Our target is pyridoxal 5'-phosphate synthase from an ascomycete fungus, with this sequence: MSSKSIEKLISIKDHSSYNIGSLSLENLEKDPFKTFENWYKEAINIKEANAMTLSTASLPSGRVSARMVLLKELDSRGFIIYSNLETSRKSQDLKSNTWAALTFYWKHLEKQVRVEGKVEYLSVEESQKYYDSRPLLSRLGAWASPQSVYLKDRSELEEKFEEIKRKFSDELNNDDSKIPVPPFWGGLRIVPESIEFWQGRENRLHDRFVYIKCKNGWDIHRLAP

We start from this helical minibinder of 93 residues: GSEEEDFEAFYRIADNVDEFFEMLVLLYRRGDTSEVDRMTRSEIRGAILFLEFIVRLMEEFGANPPPFDEDGYGYFSISQLRRIIAYLERRLQ

The site is largely helical. One stretch of the target presents Leu136, Leu137, Leu140, Gly141 and Ala144, and another presents Leu157, Phe161 and Ile164, with the charged Arg154 and Glu158 close by. The binder meets them with helices 1, 2 and 4 and the loop that follows helix 4.

Every structure and outcome here is a prediction from a structural model, plausible but untested by experiment. Each variant edits the parent sequence, meaning the best binder so far, and is compared with it.

## Variant 1: L57Y

We begin in helix 4, where the binder's Leu57 rests against the target's Leu140, Phe161 and Ile164. L57Y is predicted to weaken binding, so leucine stays. The variant has no reliable pose to inspect, but tyrosine is probably too bulky or too polar for this hydrophobic patch.

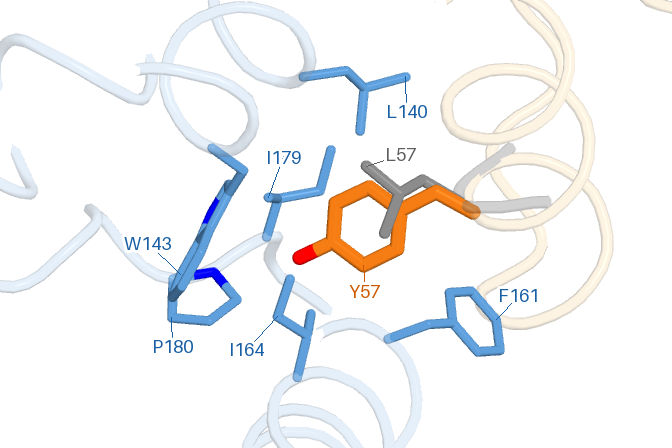
L57Y is laid onto the parent sequence's pose, with the old side chain gray, the new one orange, and target residues including Leu140, Phe161 and Ile164 blue. Throughout, dashed lines are the polar contacts of just the one model drawn; the text goes by what most predictions agree on, which may be fewer bonds.

## Variant 2: E3K

In helix 1, the binder's Glu3 touches the target's Asp153 and hydrogen bonds to the backbone of its Arg154. E3K reverses the charge. The ranking hardly moves, and we keep glutamate. The lysine cannot be placed with confidence, though the result suggests that a negative charge is not essential here.

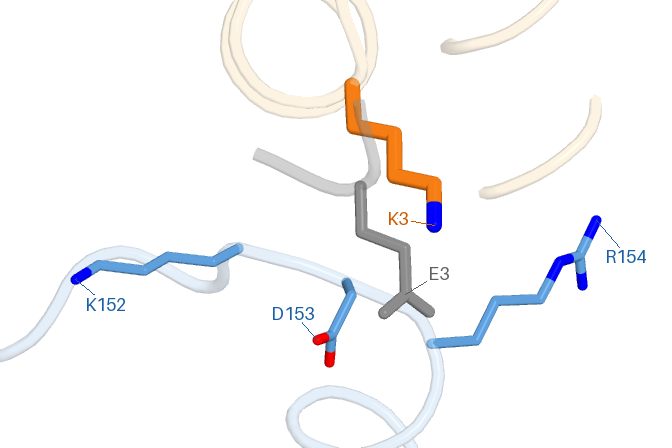
E3K is shown beside the target's Lys152, Asp153 and Arg154.

## Variant 3: L26R

L26R changes a leucine in the binder's helix 2 that has no consistent contact with the target. The variant ranks better and becomes the parent sequence. Arginine makes no lasting contact either, so the interface does not explain the gain. A charged side chain may simply suit this part of the binder better.

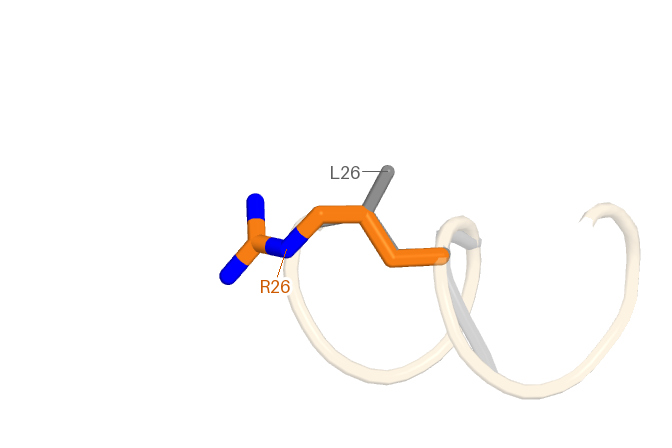
L26R is shown with the old binder laid onto the new pose and no target residue near enough to draw.

## Variant 4: F53R

Back in helix 4, the binder's Phe53 lies among the target's Ala144, Leu157, Lys160, Phe161 and Ile164. F53R is predicted to weaken binding greatly, and we set it aside. No dependable pose emerges. Most likely, a charged group is a poor substitute for a ring that spans nonpolar surface on both stretches of the site.

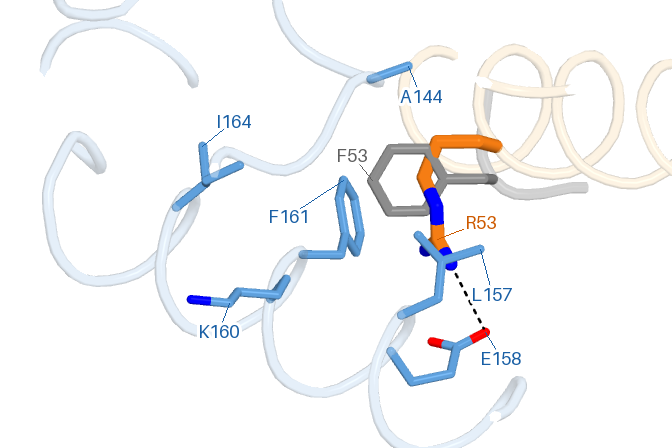
F53R is shown among the target's Ala144, Leu157, Lys160, Phe161 and Ile164.

## Variant 5: A14Y

The binder's Ala14, in helix 1, sits against the target's Ala144, and A14Y replaces its methyl group with a large aromatic side chain. This ranks worse, so alanine remains. The new contacts are uncertain, but two alanines in contact imply a close approach, which probably leaves little room for a ring.

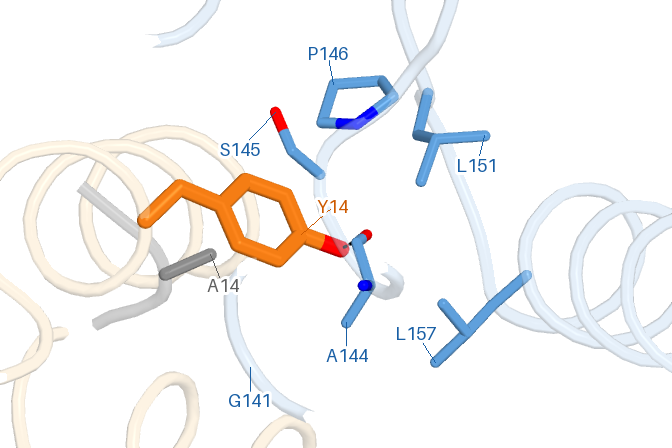
A14Y is shown near the target's Gly141, Ala144, Ser145 and Pro146.

## Variant 6: Y11H

Nearby, the binder's Tyr11 lies along the target's Ser145, Pro146, Tyr150 and Leu151, and hydrogen bonds to the Leu151 backbone. With Y11H, predicted binding is about the same, and the parent sequence stands.

Histidine keeps the hydrogen bond and all of that packing except Ser145, while the binder's Phe53 loses touch with the target's Lys160 and Ile164. Either ring seems able to serve this loop, perhaps because both can donate a hydrogen bond.

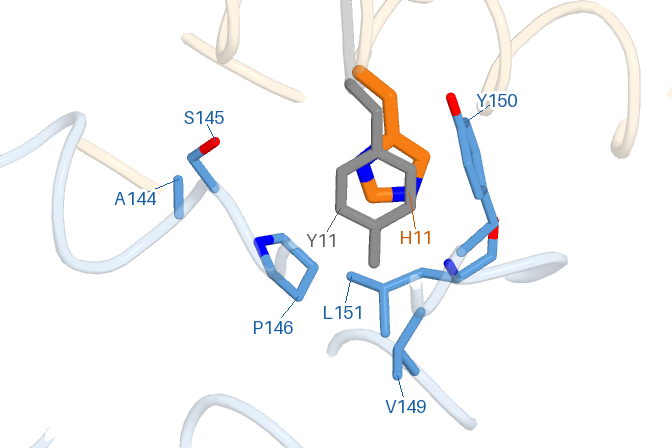
Y11H is shown along the target's Ser145, Pro146, Tyr150 and Leu151.

## Variant 7: F76W

Now to the loop after helix 4, where the binder's Phe76 touches the target's Leu137. F76W enlarges the ring system. It ranks level with the parent sequence and is not carried forward. Tryptophan meets the same leucine, so the added surface apparently finds nothing new to cover. Elsewhere, the binder's Tyr75 leaves the target's Pro135, and the binder's Glu3 comes near the like-charged target residue Asp153.

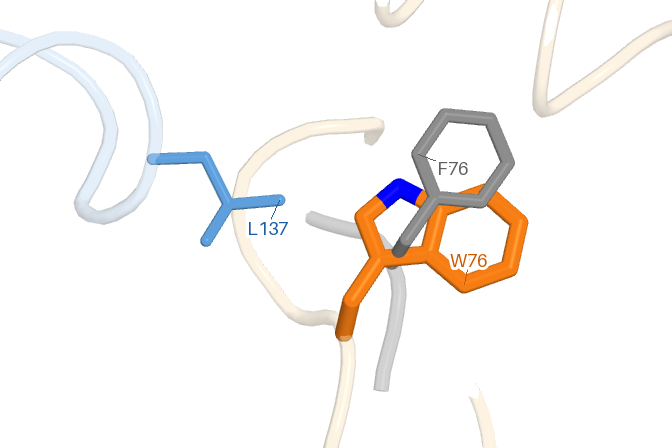
F76W is shown with the target's Leu137.

## Variant 8: F53V

We return to the binder's Phe53 and its target neighbours Ala144, Leu157, Lys160, Phe161 and Ile164. F53V substitutes a small, branched hydrophobic residue. Binding is predicted to weaken, though less than with arginine, and phenylalanine stays. Without a trustworthy pose we can only infer that valine has suitable chemistry but too little reach.

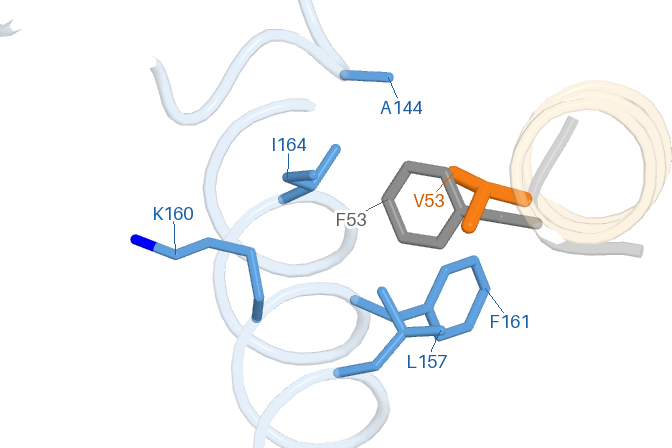
F53V is shown among the target's Ala144, Leu157, Lys160, Phe161 and Ile164.

## Variant 9: F50S and I54N

Here helix 4 takes two polar edits, F50S and I54N. The binder's Phe50 covers the target's Gly141 and Ala144, and its Ile54 meets the target's Leu140. The pair ranks far worse and is dropped. The model cannot settle on a pose. Loss of hydrophobic cover over this target helix is the likely cause, but we cannot divide the blame between the edits.

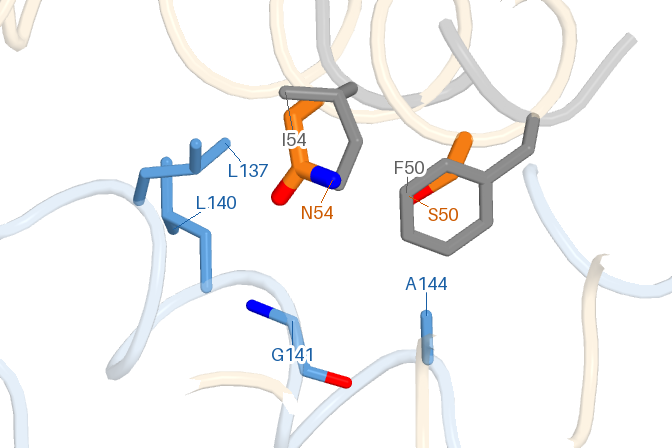
F50S and I54N are shown facing the target's Leu137, Leu140, Gly141 and Ala144.

## Variant 10: R56A and Y73F

The binder's Arg56, in helix 4, forms a salt bridge with the target's Glu158 and leans on its Phe161. In the binder's loop, Tyr73 only grazes the target's Pro135. Together, R56A and Y73F are predicted to weaken binding, and neither is kept.

Alanine still touches Phe161 but cannot form the salt bridge, and the new phenylalanine has no regular partner. The binder's Phe7 also loses the target's Leu151. Shortening residue 56 is the more plausible cause, although this variant does not isolate it.

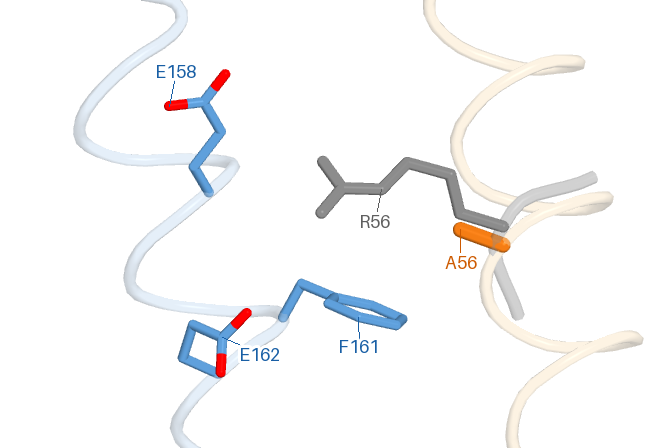
R56A is shown beside the target's Glu158, Phe161 and Glu162.

## Variant 11: F21L and R56F

F21L changes a helix 2 residue that rests on the target's Leu137, while R56F replaces the same arginine, the partner of the target's Glu158 and Phe161. The ranking is essentially unchanged, so we keep the parent sequence.

Leucine still meets Leu137, and the new ring at 56 lies against the target's Phe161, Ile164 and Lys165. Other contacts shift too, including the loss of a salt bridge from the binder's Asp18 to the target's Arg134. Broader packing at 56 may offset the missing charge, but the paired edits could mask each other.

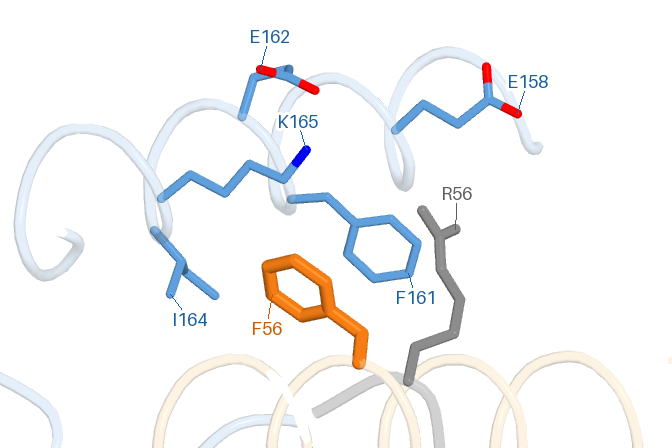
R56F is shown with the target's Glu158, Phe161, Ile164 and Lys165.

## Variant 12: E3L

E3L puts a hydrophobic side chain where the binder's Glu3 contacts the target's Asp153 and the backbone of its Arg154. This variant ranks worse and is left behind. Leucine finds no stable contact, and the binder's Phe53 loses the target's Ile164. Since lysine was tolerated, polarity seems to matter more at position 3 than the sign of the charge.

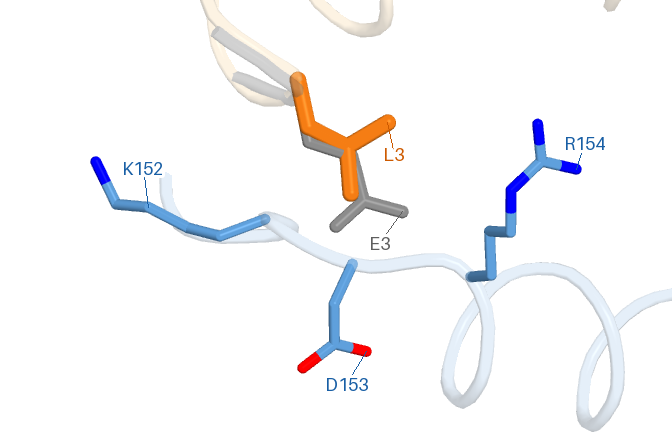
E3L is shown near the target's Lys152, Asp153 and Arg154.

## Variant 13: F7L and F21H

In helix 1, the binder's Phe7 spreads over the target's Leu151, Lys152, Asp153, Arg154 and Leu157, while Phe21 in helix 2 rests on the target's Leu137. The combination of F7L and F21H is predicted to strengthen binding, and both join L26R in the parent sequence.

Leucine touches only Asp153 and Leu157, while histidine keeps Leu137 and adds the target's Pro135. The binder's Tyr11 gives up the target's Tyr150 and gains a hydrogen bond to its Glu156. A smaller residue 7 may let helix 1 settle better, or histidine may suit its surroundings. Neither edit can take the credit alone.

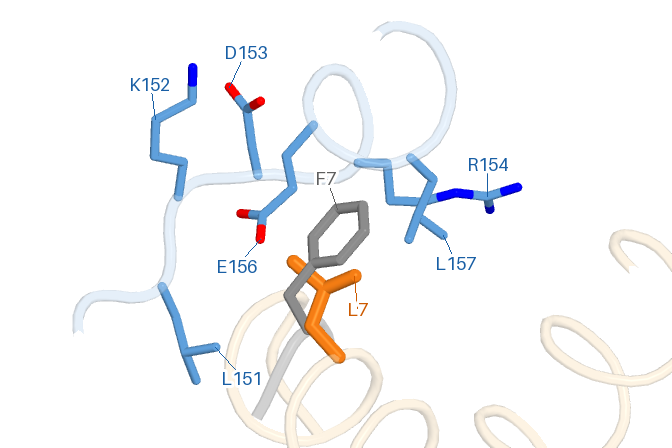
F7L is shown with the target's Leu151, Asp153, Arg154, Glu156 and Leu157.

## Variant 14: A63L

Just past helix 4, the binder's Ala63 brushes the target's Leu136. A63L lengthens the side chain. It ranks better, and we carry it forward. Leucine now sits against Leu136 and reaches the target's Asn174 and Asp176, so it probably fills space that alanine left open at this end of the site.

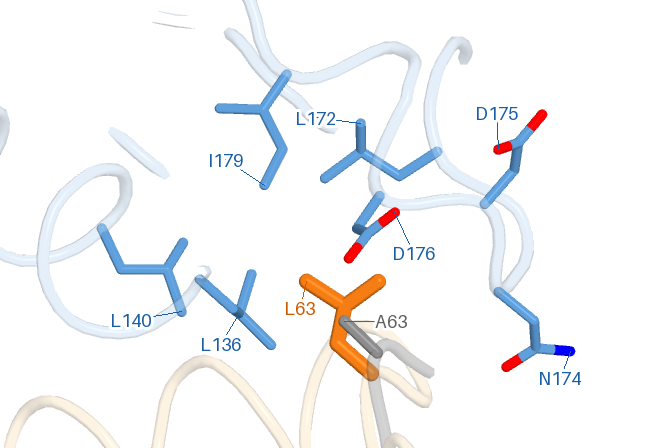
A63L is shown among the target's Leu136, Leu172, Asn174 and Asp176.

## Variant 15: E3N

In the current parent sequence, Glu3 lies against the target's Arg154, forming a salt bridge and a hydrogen bond to its backbone. E3N makes the side chain shorter and neutral. Predicted binding holds steady, and glutamate stays. Asparagine still touches Arg154 but makes neither bond, which fits the idea that several polar residues will do here.

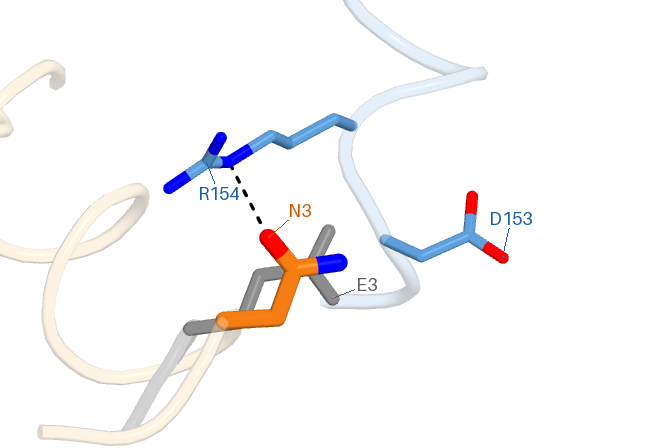
E3N is shown beside the target's Asp153 and Arg154.

## Variant 16: L57I

L57I moves the branch point of the binder's Leu57, which contacts the target's Leu140, Phe161 and Ile164. The two designs rank about equally, so leucine is retained. Isoleucine keeps those partners and adds the target's Phe168, with no clear benefit. Taken with the tyrosine result, this suggests a preference for a medium-sized aliphatic side chain.

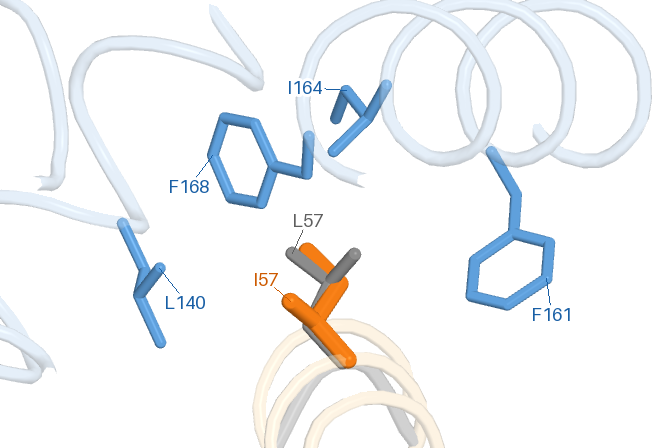
L57I is shown with the target's Leu140, Phe161, Ile164 and Phe168.

## Variant 17: F53E

The binder's Phe53 now contacts the target's Ala144, Lys160, Phe161 and Ile164, and F53E puts an acid in its place. The predicted weakening is large, and we discard the edit. Glutamate loses the ring's packing and sits near the target's Glu158, another negative charge. Repulsion may contribute, but arginine also fared very poorly, so the shared problem is probably a charge in place of a large hydrophobic group.

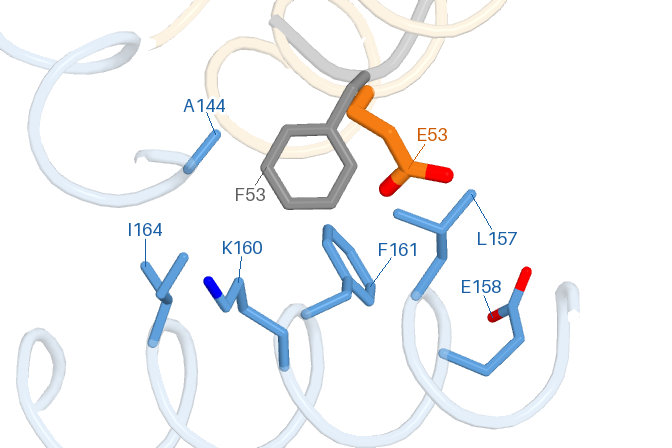
F53E is shown among the target's Ala144, Leu157, Glu158, Phe161 and Ile164.

## Variant 18: L7Y

The binder's Leu7 touches the target's Asp153 and Leu157, and L7Y returns a ring to this position. The variant ranks worse, so leucine stays.

Tyrosine adds contacts with the target's Leu151 and Lys152, plus a hydrogen bond to the backbone of its Arg154. However, the binder's Glu3, Glu4 and Tyr11 lose their packing against the target's Arg154, Leu151 and Lys160, respectively. The larger side chain may gain its contacts at the expense of its neighbours.

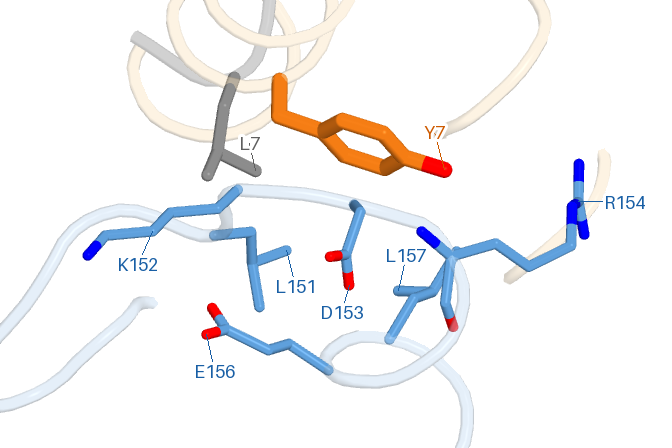
L7Y is shown with the target's Leu151, Lys152, Asp153, Arg154 and Leu157.

## What this target wants

The best design overall is variant 14, which carries F7L, F21H, L26R and A63L: GSEEEDLEAFYRIADNVDEFHEMLVRLYRRGDTSEVDRMTRSEIRGAILFLEFIVRLMEEFGLNPPPFDEDGYGYFSISQLRRIIAYLERRLQ

It ranks far better than the starting design, and its interface is predicted with confidence.

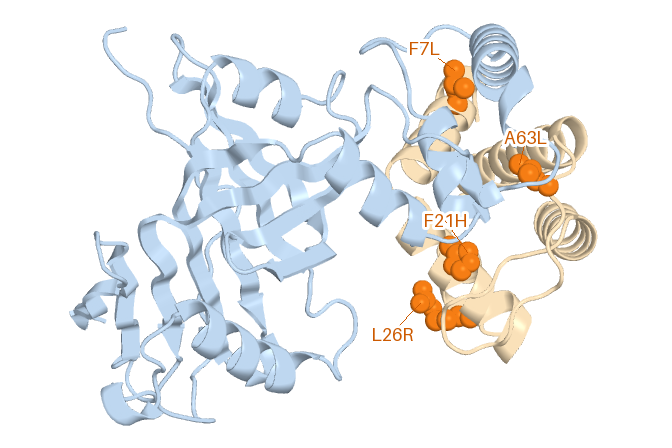
The final complex is shown with the target pale blue, the binder pale orange, and the side chains changed by F7L, F21H, L26R and A63L as orange spheres.

The predictions favor a hydrophobic face on the binder's helix 4. Position 53 does best with phenylalanine against the target's Ala144, Phe161 and Ile164, and position 57 accepts leucine or isoleucine. The binder's Phe50 and Ile54, tested only together, cover the target helix around Leu140 and Gly141. Position 56 appears to want a side chain large enough for a salt bridge or broad packing, and leucine at 63 extends the interface along the target's Leu136.

On helix 1, the predictions favor a polar residue at 3, leucine over tyrosine at 7, a hydrogen-bonding ring at 11 and a small residue at 14. On helix 2 they favor arginine at 26, for reasons the contacts do not reveal, and histidine at 21 when paired with leucine at 7.

The changes predicted to cost most are a charge at binder position 53 and polar residues at both 50 and 54. The predictions also argue against valine at 53, leucine at 3, and tyrosine at 7, 14 or 57.